Mutations in a minibinder against an acidic, partly hydrophobic helical surface

A site that mixes carboxylates with exposed hydrocarbon poses a double problem: a binder must cover the nonpolar side chains without leaving the charged ones cut off from water and unpaired. Such a site, with glutamates set among leucine, isoleucine and phenylalanine, lies on ARMADILLO BTB ARABIDOPSIS PROTEIN 1-like isoform X2 from Pomacea canaliculata. All structures and binding effects described here come from a predictive model, and none from a laboratory measurement.

Target sequence, possibly a single domain: MKPFNWADISNNPRFEVRDEFSDVAFVVEDQRLYVSKTVMMMHSPVFKTMFTADLGEKNLQEIPLPQKRYEVVNFLEQLYPGKGFELIRDGTLEDLLQMAEEYQAEQVFINCEQFIAKKLDRQRLEFVLSDEERR

Starting minibinder sequence: MRRRRRRRHREIEEFAEQIEELAKNSGVPPEQIELAKIIFRLWVKLVRSRSHRRRSRRRIGRLLHRVIERLMQ

Modelled complex:
């Protein structure tokens, strides 16, 4: 079992494989990321509007996005269950906030705001984690 | 007398001055100053945009204000 690190973020394979819930693909840096329209619609009024017009569409849609692959994957990780919060970094914060604004993704805003709050209390958070290990 | 500026230009300058004042304060860790700068950069981009998404601009502005306020205390 390998520890999580920044190098693994750029190679995160989570959305590379289509499954039965995947009915749309984002095309990012010439790669497909397979996602659920329903998940995107639940978390983004922008995607809700976009996909409501196409609910009867039977072909897999491909939606090009201009961001870097790891930025889109990190954005998706905020919407899907898992360890998405652990992927937020200073280097991805601006892009996540910008994507949250562009797609009106409230959960991504909330996660970014929580990251910022913890970053402002970085000294206390680091000491608290050490003390809690001893409790 | 002070020259009048457009309201948005004045707001940008006010935030910039606050961030510069924070940077002079040796009690504020540099990474927290950088965090404020990251948010400020995005807010400026949104304010200068001709997008009709005013709610998001206001949310980022409120976030920036709260971050600066927190760092000044």
């Amino acid at each position: 079992m390998k520890p999580f690190n920044w190098a693994d973020i750029s190679n995160n394979p989570r959305f590379e494989v289509r499954d039965e819930f995947s009915d749309v693909a984002f095309v990012v840096e010439d790669q497909r990321l397979y996602v659920s329209k329903t998940v995107m619609m639940m978390h983004s009024p922008v995607f809700k509007t976009m996909f409501t017009a196409d609910l009867g569409e039977k072909n897999l849609q491909e939606i090009p996005l201009p961001q870097k692959r790891y930025e889109v994957v990190n954005f998706l990780e905020q919407l899907y269950p898992g360890k998405g919060f652990e992927l937020i970094r200073d280097g991805t914060l601006e892009d996540l906030l910008q994507m949250a604004e562009e797609y009106q993704a409230e959960q991504v805003f909330i996660n970014c705001e929580q990251f910022i709050a913890k970053k402002l209390d970085r000294q206390r958070l680091e000491f608290v984690l050490s003390d809690e290990e001893r409790r | 007398m002070r020259r009048r500026r457009r309201r948005r230009h004045r707001e940008i300058e006010e935030f910039a001055e606050q961030i510069e004042e924070l940077a002079k304060n040796s009690g504020v860790p540099p990474e927290q100053i950088e965090l404020a700068k990251i948010i400020f950069r995005l807010w400026v981009k949104l304010v200068r945009s001709r997008s009709h998404r005013r709610r998001s601009r206001r949310r980022i502005g409120r976030l920036l204000h709260r971050v600066i306020e927190r760092l000044m205390q």

The 73-residue binder meets the target mainly through helices 2 and 3. Its R41 and K45 form salt bridges with target E94, its R59 pairs with E106 and E113, and its loop residue R53 lies against E101 and E102. Binder leucines and isoleucines cover target L97, F109, I116 and L120. In the paragraphs below, residues numbered 90 and above are the target's, and the rest are the binder's. Each round mutates the baseline, meaning the best design so far, and is compared with it.

Round 1. The predicted binding outlook for R41->N/K45->H/R59->Y is strongly negative. N41 has no stable partner and H45 only grazes Q98, so both salt bridges to target E94 disappear. Y59 lies against F109, L129 and R134 and hydrogen-bonds to E113, but gives up the bridges to E106 and E113. Losing so much charge pairing probably outweighs the new packing and an added bridge from binder R66 to E133.

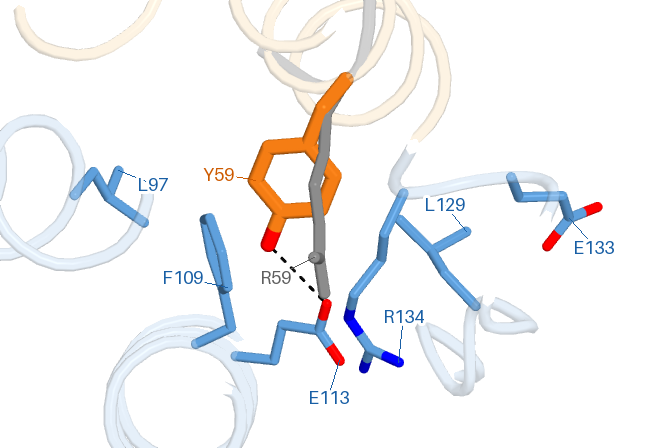
R59->Y near target F109, E113, L129 and R134, with the old side chain gray, the new one orange and target residues blue. Only one of the repeated predictions is pictured each time, with dashes for its possible hydrogen bonds; the discussion ignores those that don't recur across predictions.

Round 2. Upon I38->A/R53->P, the complex is predicted to form less readily. Alanine scarcely reaches target E94, which isoleucine covers. Proline makes only a glancing contact with E101 and cannot donate the hydrogen bond that R53 gives to the E102 backbone. Binder I39, L63 and V67 also lose contacts, suggesting that the effect spreads along both helices.

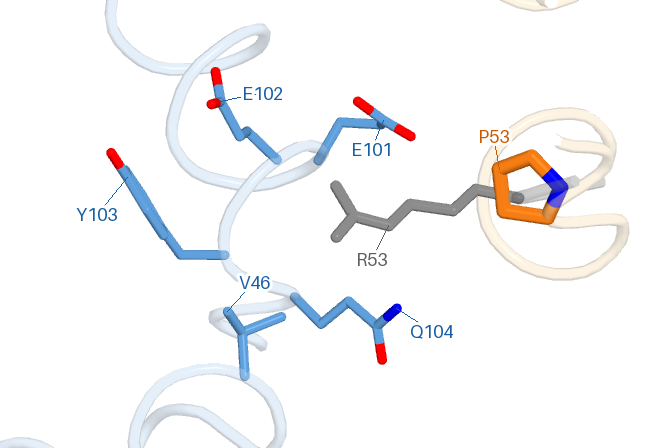
R53->P beside target E101, E102, Y103 and Q104.

Round 3. The modelled interface of L35->V/R53->Y/L71->F is far worse than that of the baseline. The variant cannot be placed reliably on the target, so its contacts are unknown. In the baseline, L35 and L71 both meet target L120, while R53 lies on the acidic E101 and E102. Poorer nonpolar fit and lost charge are both plausible causes.

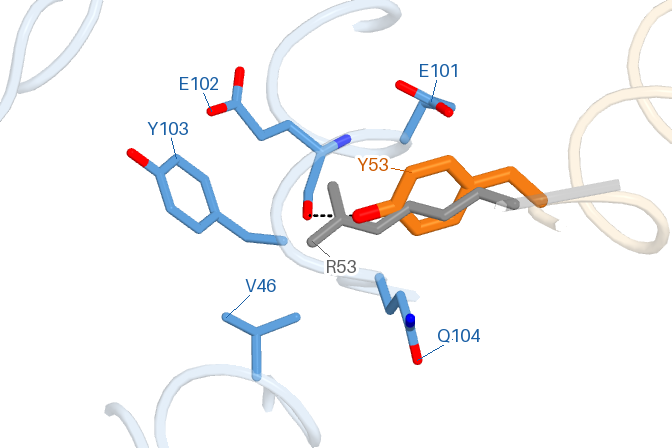
R53->Y with target residues E101 through Q104.

Round 4. Modelling R59->F/I60->L suggests poorer binding. F59 rests on target F109 and E113 but cannot form arginine's salt bridges, and L60 keeps F109 while losing L97. Binder R53 gains a bridge to E101 as K45 loses its own to E94. A neutral ring beside a carboxylate may be a poor exchange, although neither mutation is tested alone.

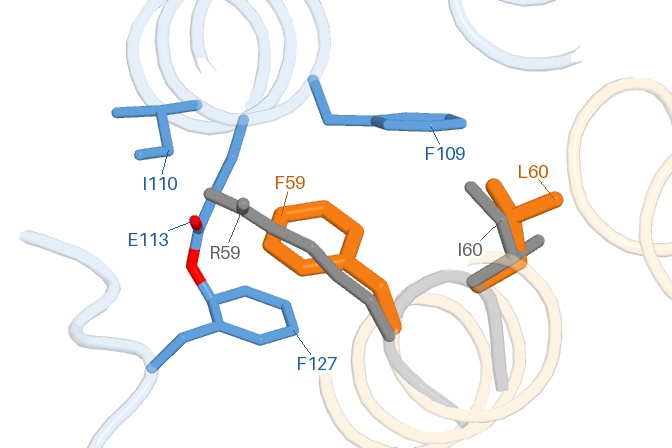
R59->F/I60->L near target F109, I110, E113 and F127.

Round 5. The S56->T/R59->F variant's predicted grip on the target is much looser than before. Position 56 moves from target E101 to F109, and F59 touches only E113, without the former salt bridges. The binder shifts, losing the contacts of L42 with Q98 and R70 with L120, as well as the K45 bridge. The branched threonine may contribute by changing how helix 3 sits.

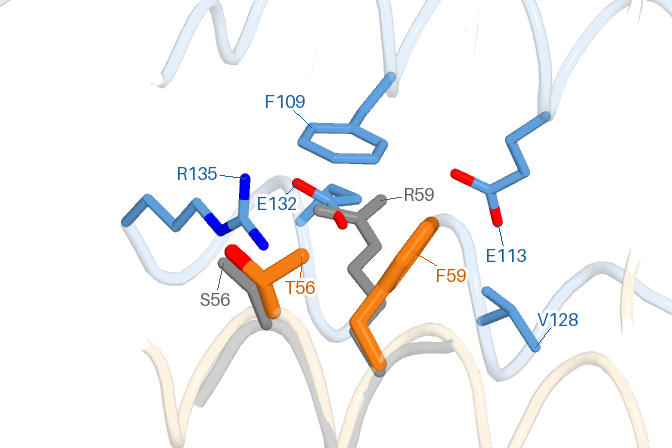
S56->T/R59->F near target F109, E113, V128 and E132.

Round 6. The computed outlook for binding with L46->Q/L63->A is strongly negative. No dependable arrangement of the complex emerges. In the baseline, L46 lies against target E101, and L63 against E113 and I116. Glutamine is more polar and alanine much shorter than leucine, so the pair probably strips useful nonpolar surface from the two helices.

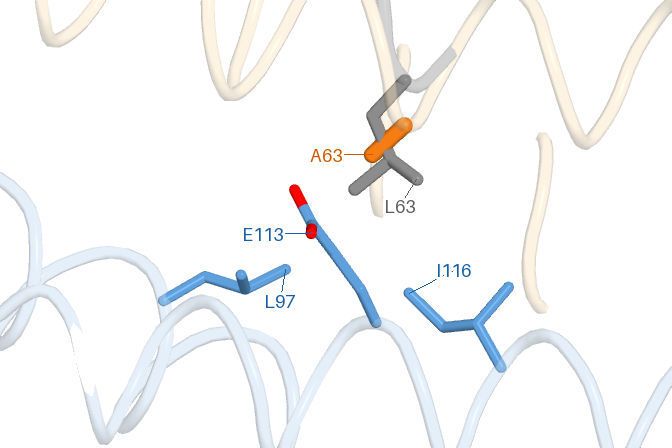
L63->A with target L97, E113 and I116.

Round 7. With I39->V/R59->M/L71->Q, the complex is expected to form far less readily. The binder's position is uncertain, leaving only the old contacts as a guide. Valine shortens a side chain that meets target I116, methionine removes the charge facing E106 and E113, and glutamine puts an amide where leucine covers L120. Any of these could contribute.

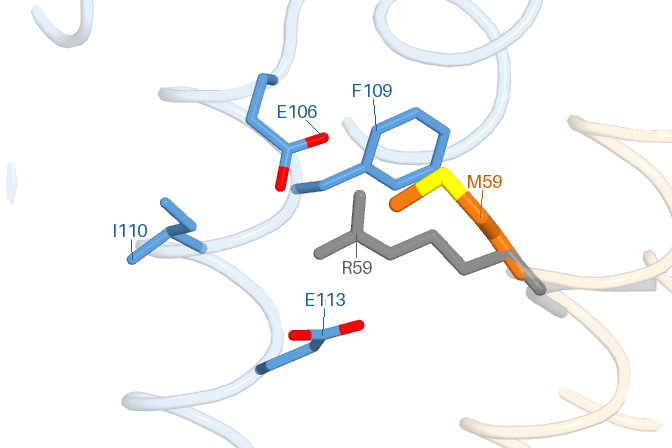
R59->M with target E106, F109, I110 and E113.

Round 8. The predicted interface for E31->Y/K45->L falls far below the baseline's, with no trustworthy binding geometry. E31 originally just brushes target K119, whereas K45 bridges to E94 and hydrogen-bonds to Q98. Leucine can do neither, and tyrosine removes a negative charge near K119, so electrostatic matching may suffer at both positions on helix 2.

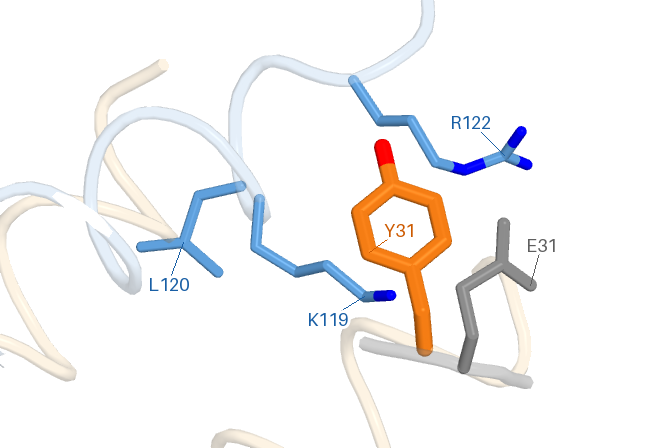
E31->Y with target K119, L120 and R122.

Round 9. Modelling K45->R/R53->M points to much poorer binding. Although R45 keeps the positive charge, it loses the bridge to target E94 and hardly reaches Q98. M53 lies on E101 and Q104 but releases E102, and the binder shifts, taking R70 off L120. Preserving a charge evidently need not preserve its pairing, though the loop mutation may equally account for the decline.

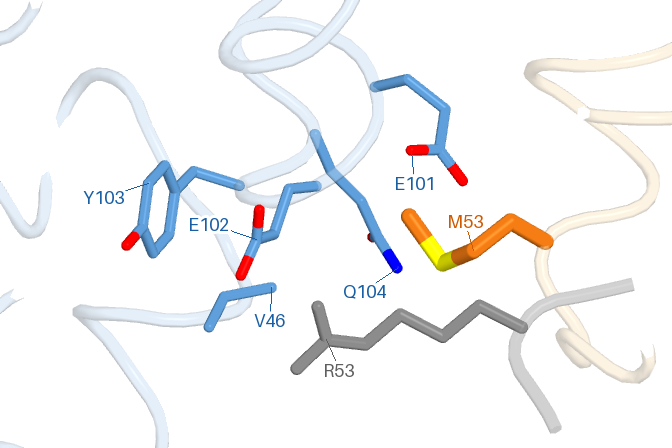
R53->M beside target E101, E102, Y103 and Q104.

Round 10. The modelled grip of L35->I/R59->F/R70->K is about as tight as before, and the baseline stays. I35 exchanges target L120 for L93 while retaining I116 and K119. K70 keeps the bridge to D121 without arginine's close approach to the like-charged R124. F59 again forfeits its salt bridges and K45 loses one, but R53 now pairs with E101 and R66 with E113. These gains and losses may roughly cancel.

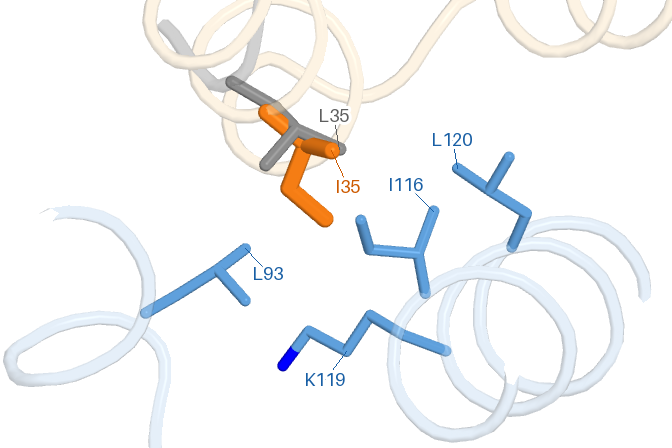
L35->I among target L93, I116, K119 and L120.

Round 11. For R41->W/L63->F, the predicted binding outlook is strongly negative. The model finds no convincing placement for the binder. Tryptophan cannot replace the R41 salt bridge to target E94, and phenylalanine may fit poorly where L63 meets E113 and I116. Together with round 6, this hints that position 63 needs a side chain of about leucine's size.

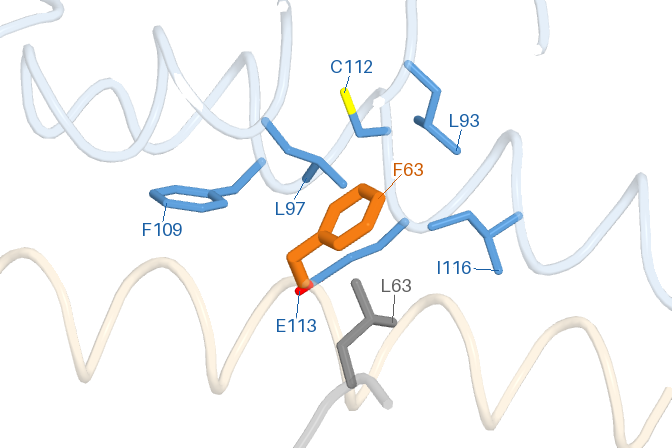
L63->F with target L97, F109, C112, E113 and I116.

Round 12. Upon K45->W/R53->S/L71->N, the modelled complex forms less readily. W45 lies across target Q98 and E101 instead of pairing with E94. S53 makes a backbone hydrogen bond with E101 but leaves E102, and N71 only skims L120, which also loses its packing with binder Q32 and R70. The tryptophan's contacts apparently fail to repay these losses.

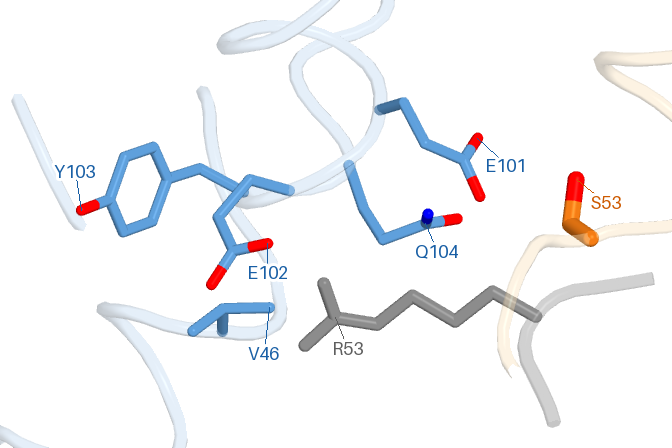
R53->S with target residues E101 through Q104.

Round 13. The computed interface of E31->Q/I39->M/R41->M is far worse than the baseline's and too uncertain to inspect. Glutamine neutralizes a marginal contact with target K119, and a flexible methionine replaces the branched I39 against I116. M41 cannot form a salt bridge with E94, a loss shared with rounds 1 and 11 and therefore a plausible contributor.

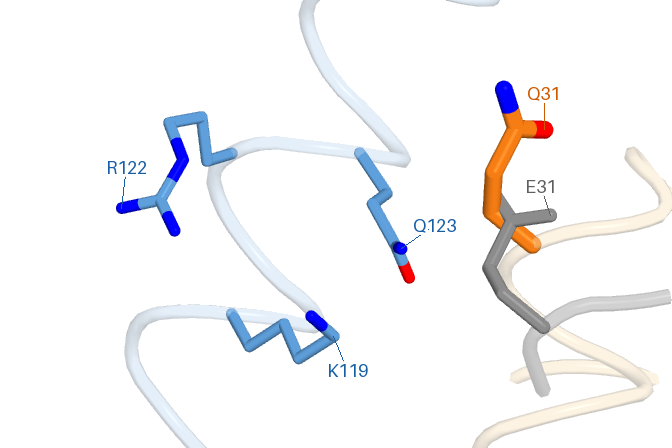
E31->Q with target K119, R122 and Q123.

Round 14. Modelling R7->E/R55->K/I60->L suggests better binding, and this variant becomes the baseline. Neither position 7 in helix 1 nor position 55 in helix 3 holds a lasting target contact, before or after. L60 only grazes target F109, whereas I60 covers both L97 and F109. Binder R53 gains a bridge to E101 and a contact with Q104, while K45 loses its bridge and L63 leaves I116. The contacts do not explain the gain, especially since L60 and the same R53 contacts appear in round 4.

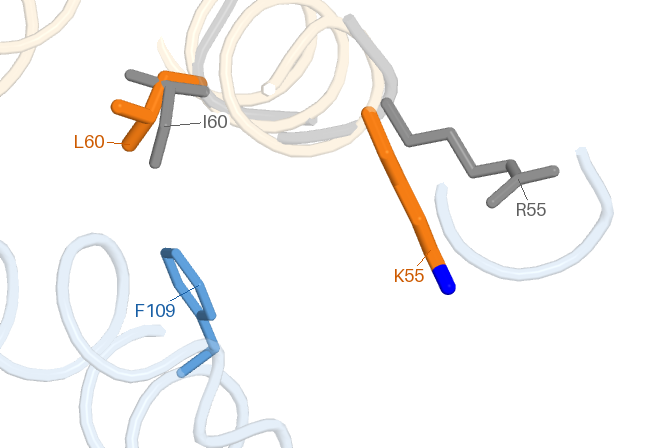
R55->K/I60->L with target F109.

Round 15. The R59->H/L63->Y/R66->V variant's expected grip is much looser than that of the new baseline, and its placement is unresolved. Histidine is shorter than arginine and mostly neutral, so it is unlikely to sustain the bridges to target E106 and E113. Tyrosine puts a bulky ring where L63 meets E113. R66 has no stable contact to lose, but valine may weaken helix 3.

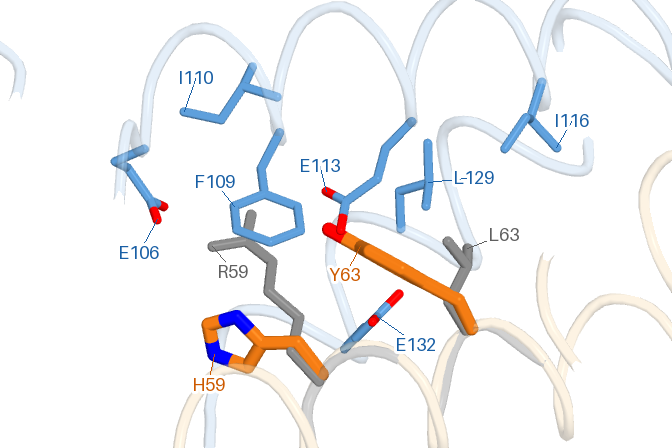
R59->H/L63->Y with target E106, F109, E113 and I116.

Round 16. The predicted binding outlook for L35->I/L42->V is positive, and both mutations are kept. I35 retains target I116 and K119 but leaves L120, while V42 adds E94 to its contacts with L97 and Q98. The binder shifts, bringing I38 onto L93 and R41 against E94, with Q32 hydrogen-bonding to the K119 backbone. The bridges from R53 to E101 and from R59 to E113 are lost. The two beta-branched side chains may let helix 2 settle more snugly, though their contributions cannot be separated.

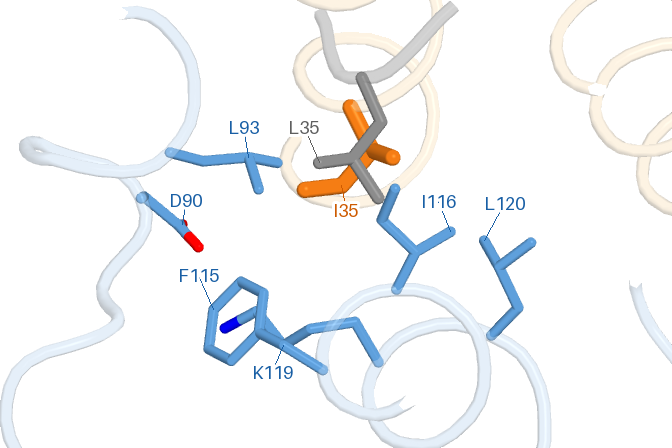
L35->I near target L93, F115, I116, K119 and L120.

The best design overall is that of round 16, which carries R7->E/L35->I/L42->V/R55->K/I60->L. It is predicted to bind far better than the starting design, and its interface is modelled with confidence.

Final minibinder sequence: MRRRRRERHREIEEFAEQIEELAKNSGVPPEQIEIAKIIFRVWVKLVRSRSHRRKSRRRLGRLLHRVIERLMQ

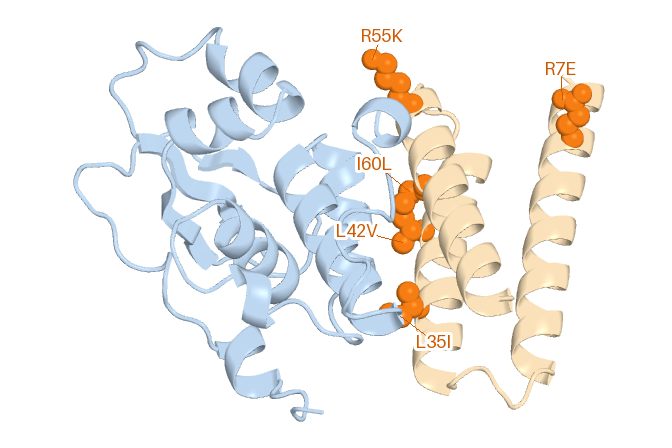
The final complex, with the target pale blue, the binder pale orange and side chains that differ from the start as orange spheres.

The predictions favor a binder that offers long, positive side chains to the target's glutamates. In the final model, R41 and K45 pair with E94, R53 with E102, R59 with E101 and E106, and R66 with E133. Hydrogen bonds from Q32, R62 and R66 to the target backbone extend this polar network. Every variant replacing R41, K45 or R53 fares worse, although the K45 bridge itself can lapse in an improved design. Losing R59 is tolerated only once, alongside other mutations and new salt bridges.

For the nonpolar surface, the predictions favor aliphatic side chains of moderate size: I35 and I39 on target I116, I38 on L93, V42 on L97, L63 on F109, and V67 and L71 on L120. They disfavor variants that neutralize the partners of E94, put alanine or an aromatic ring at position 63, or place an amide or a ring at position 71. Because every round combines mutations, each of these preferences is an inference from the combinations tried.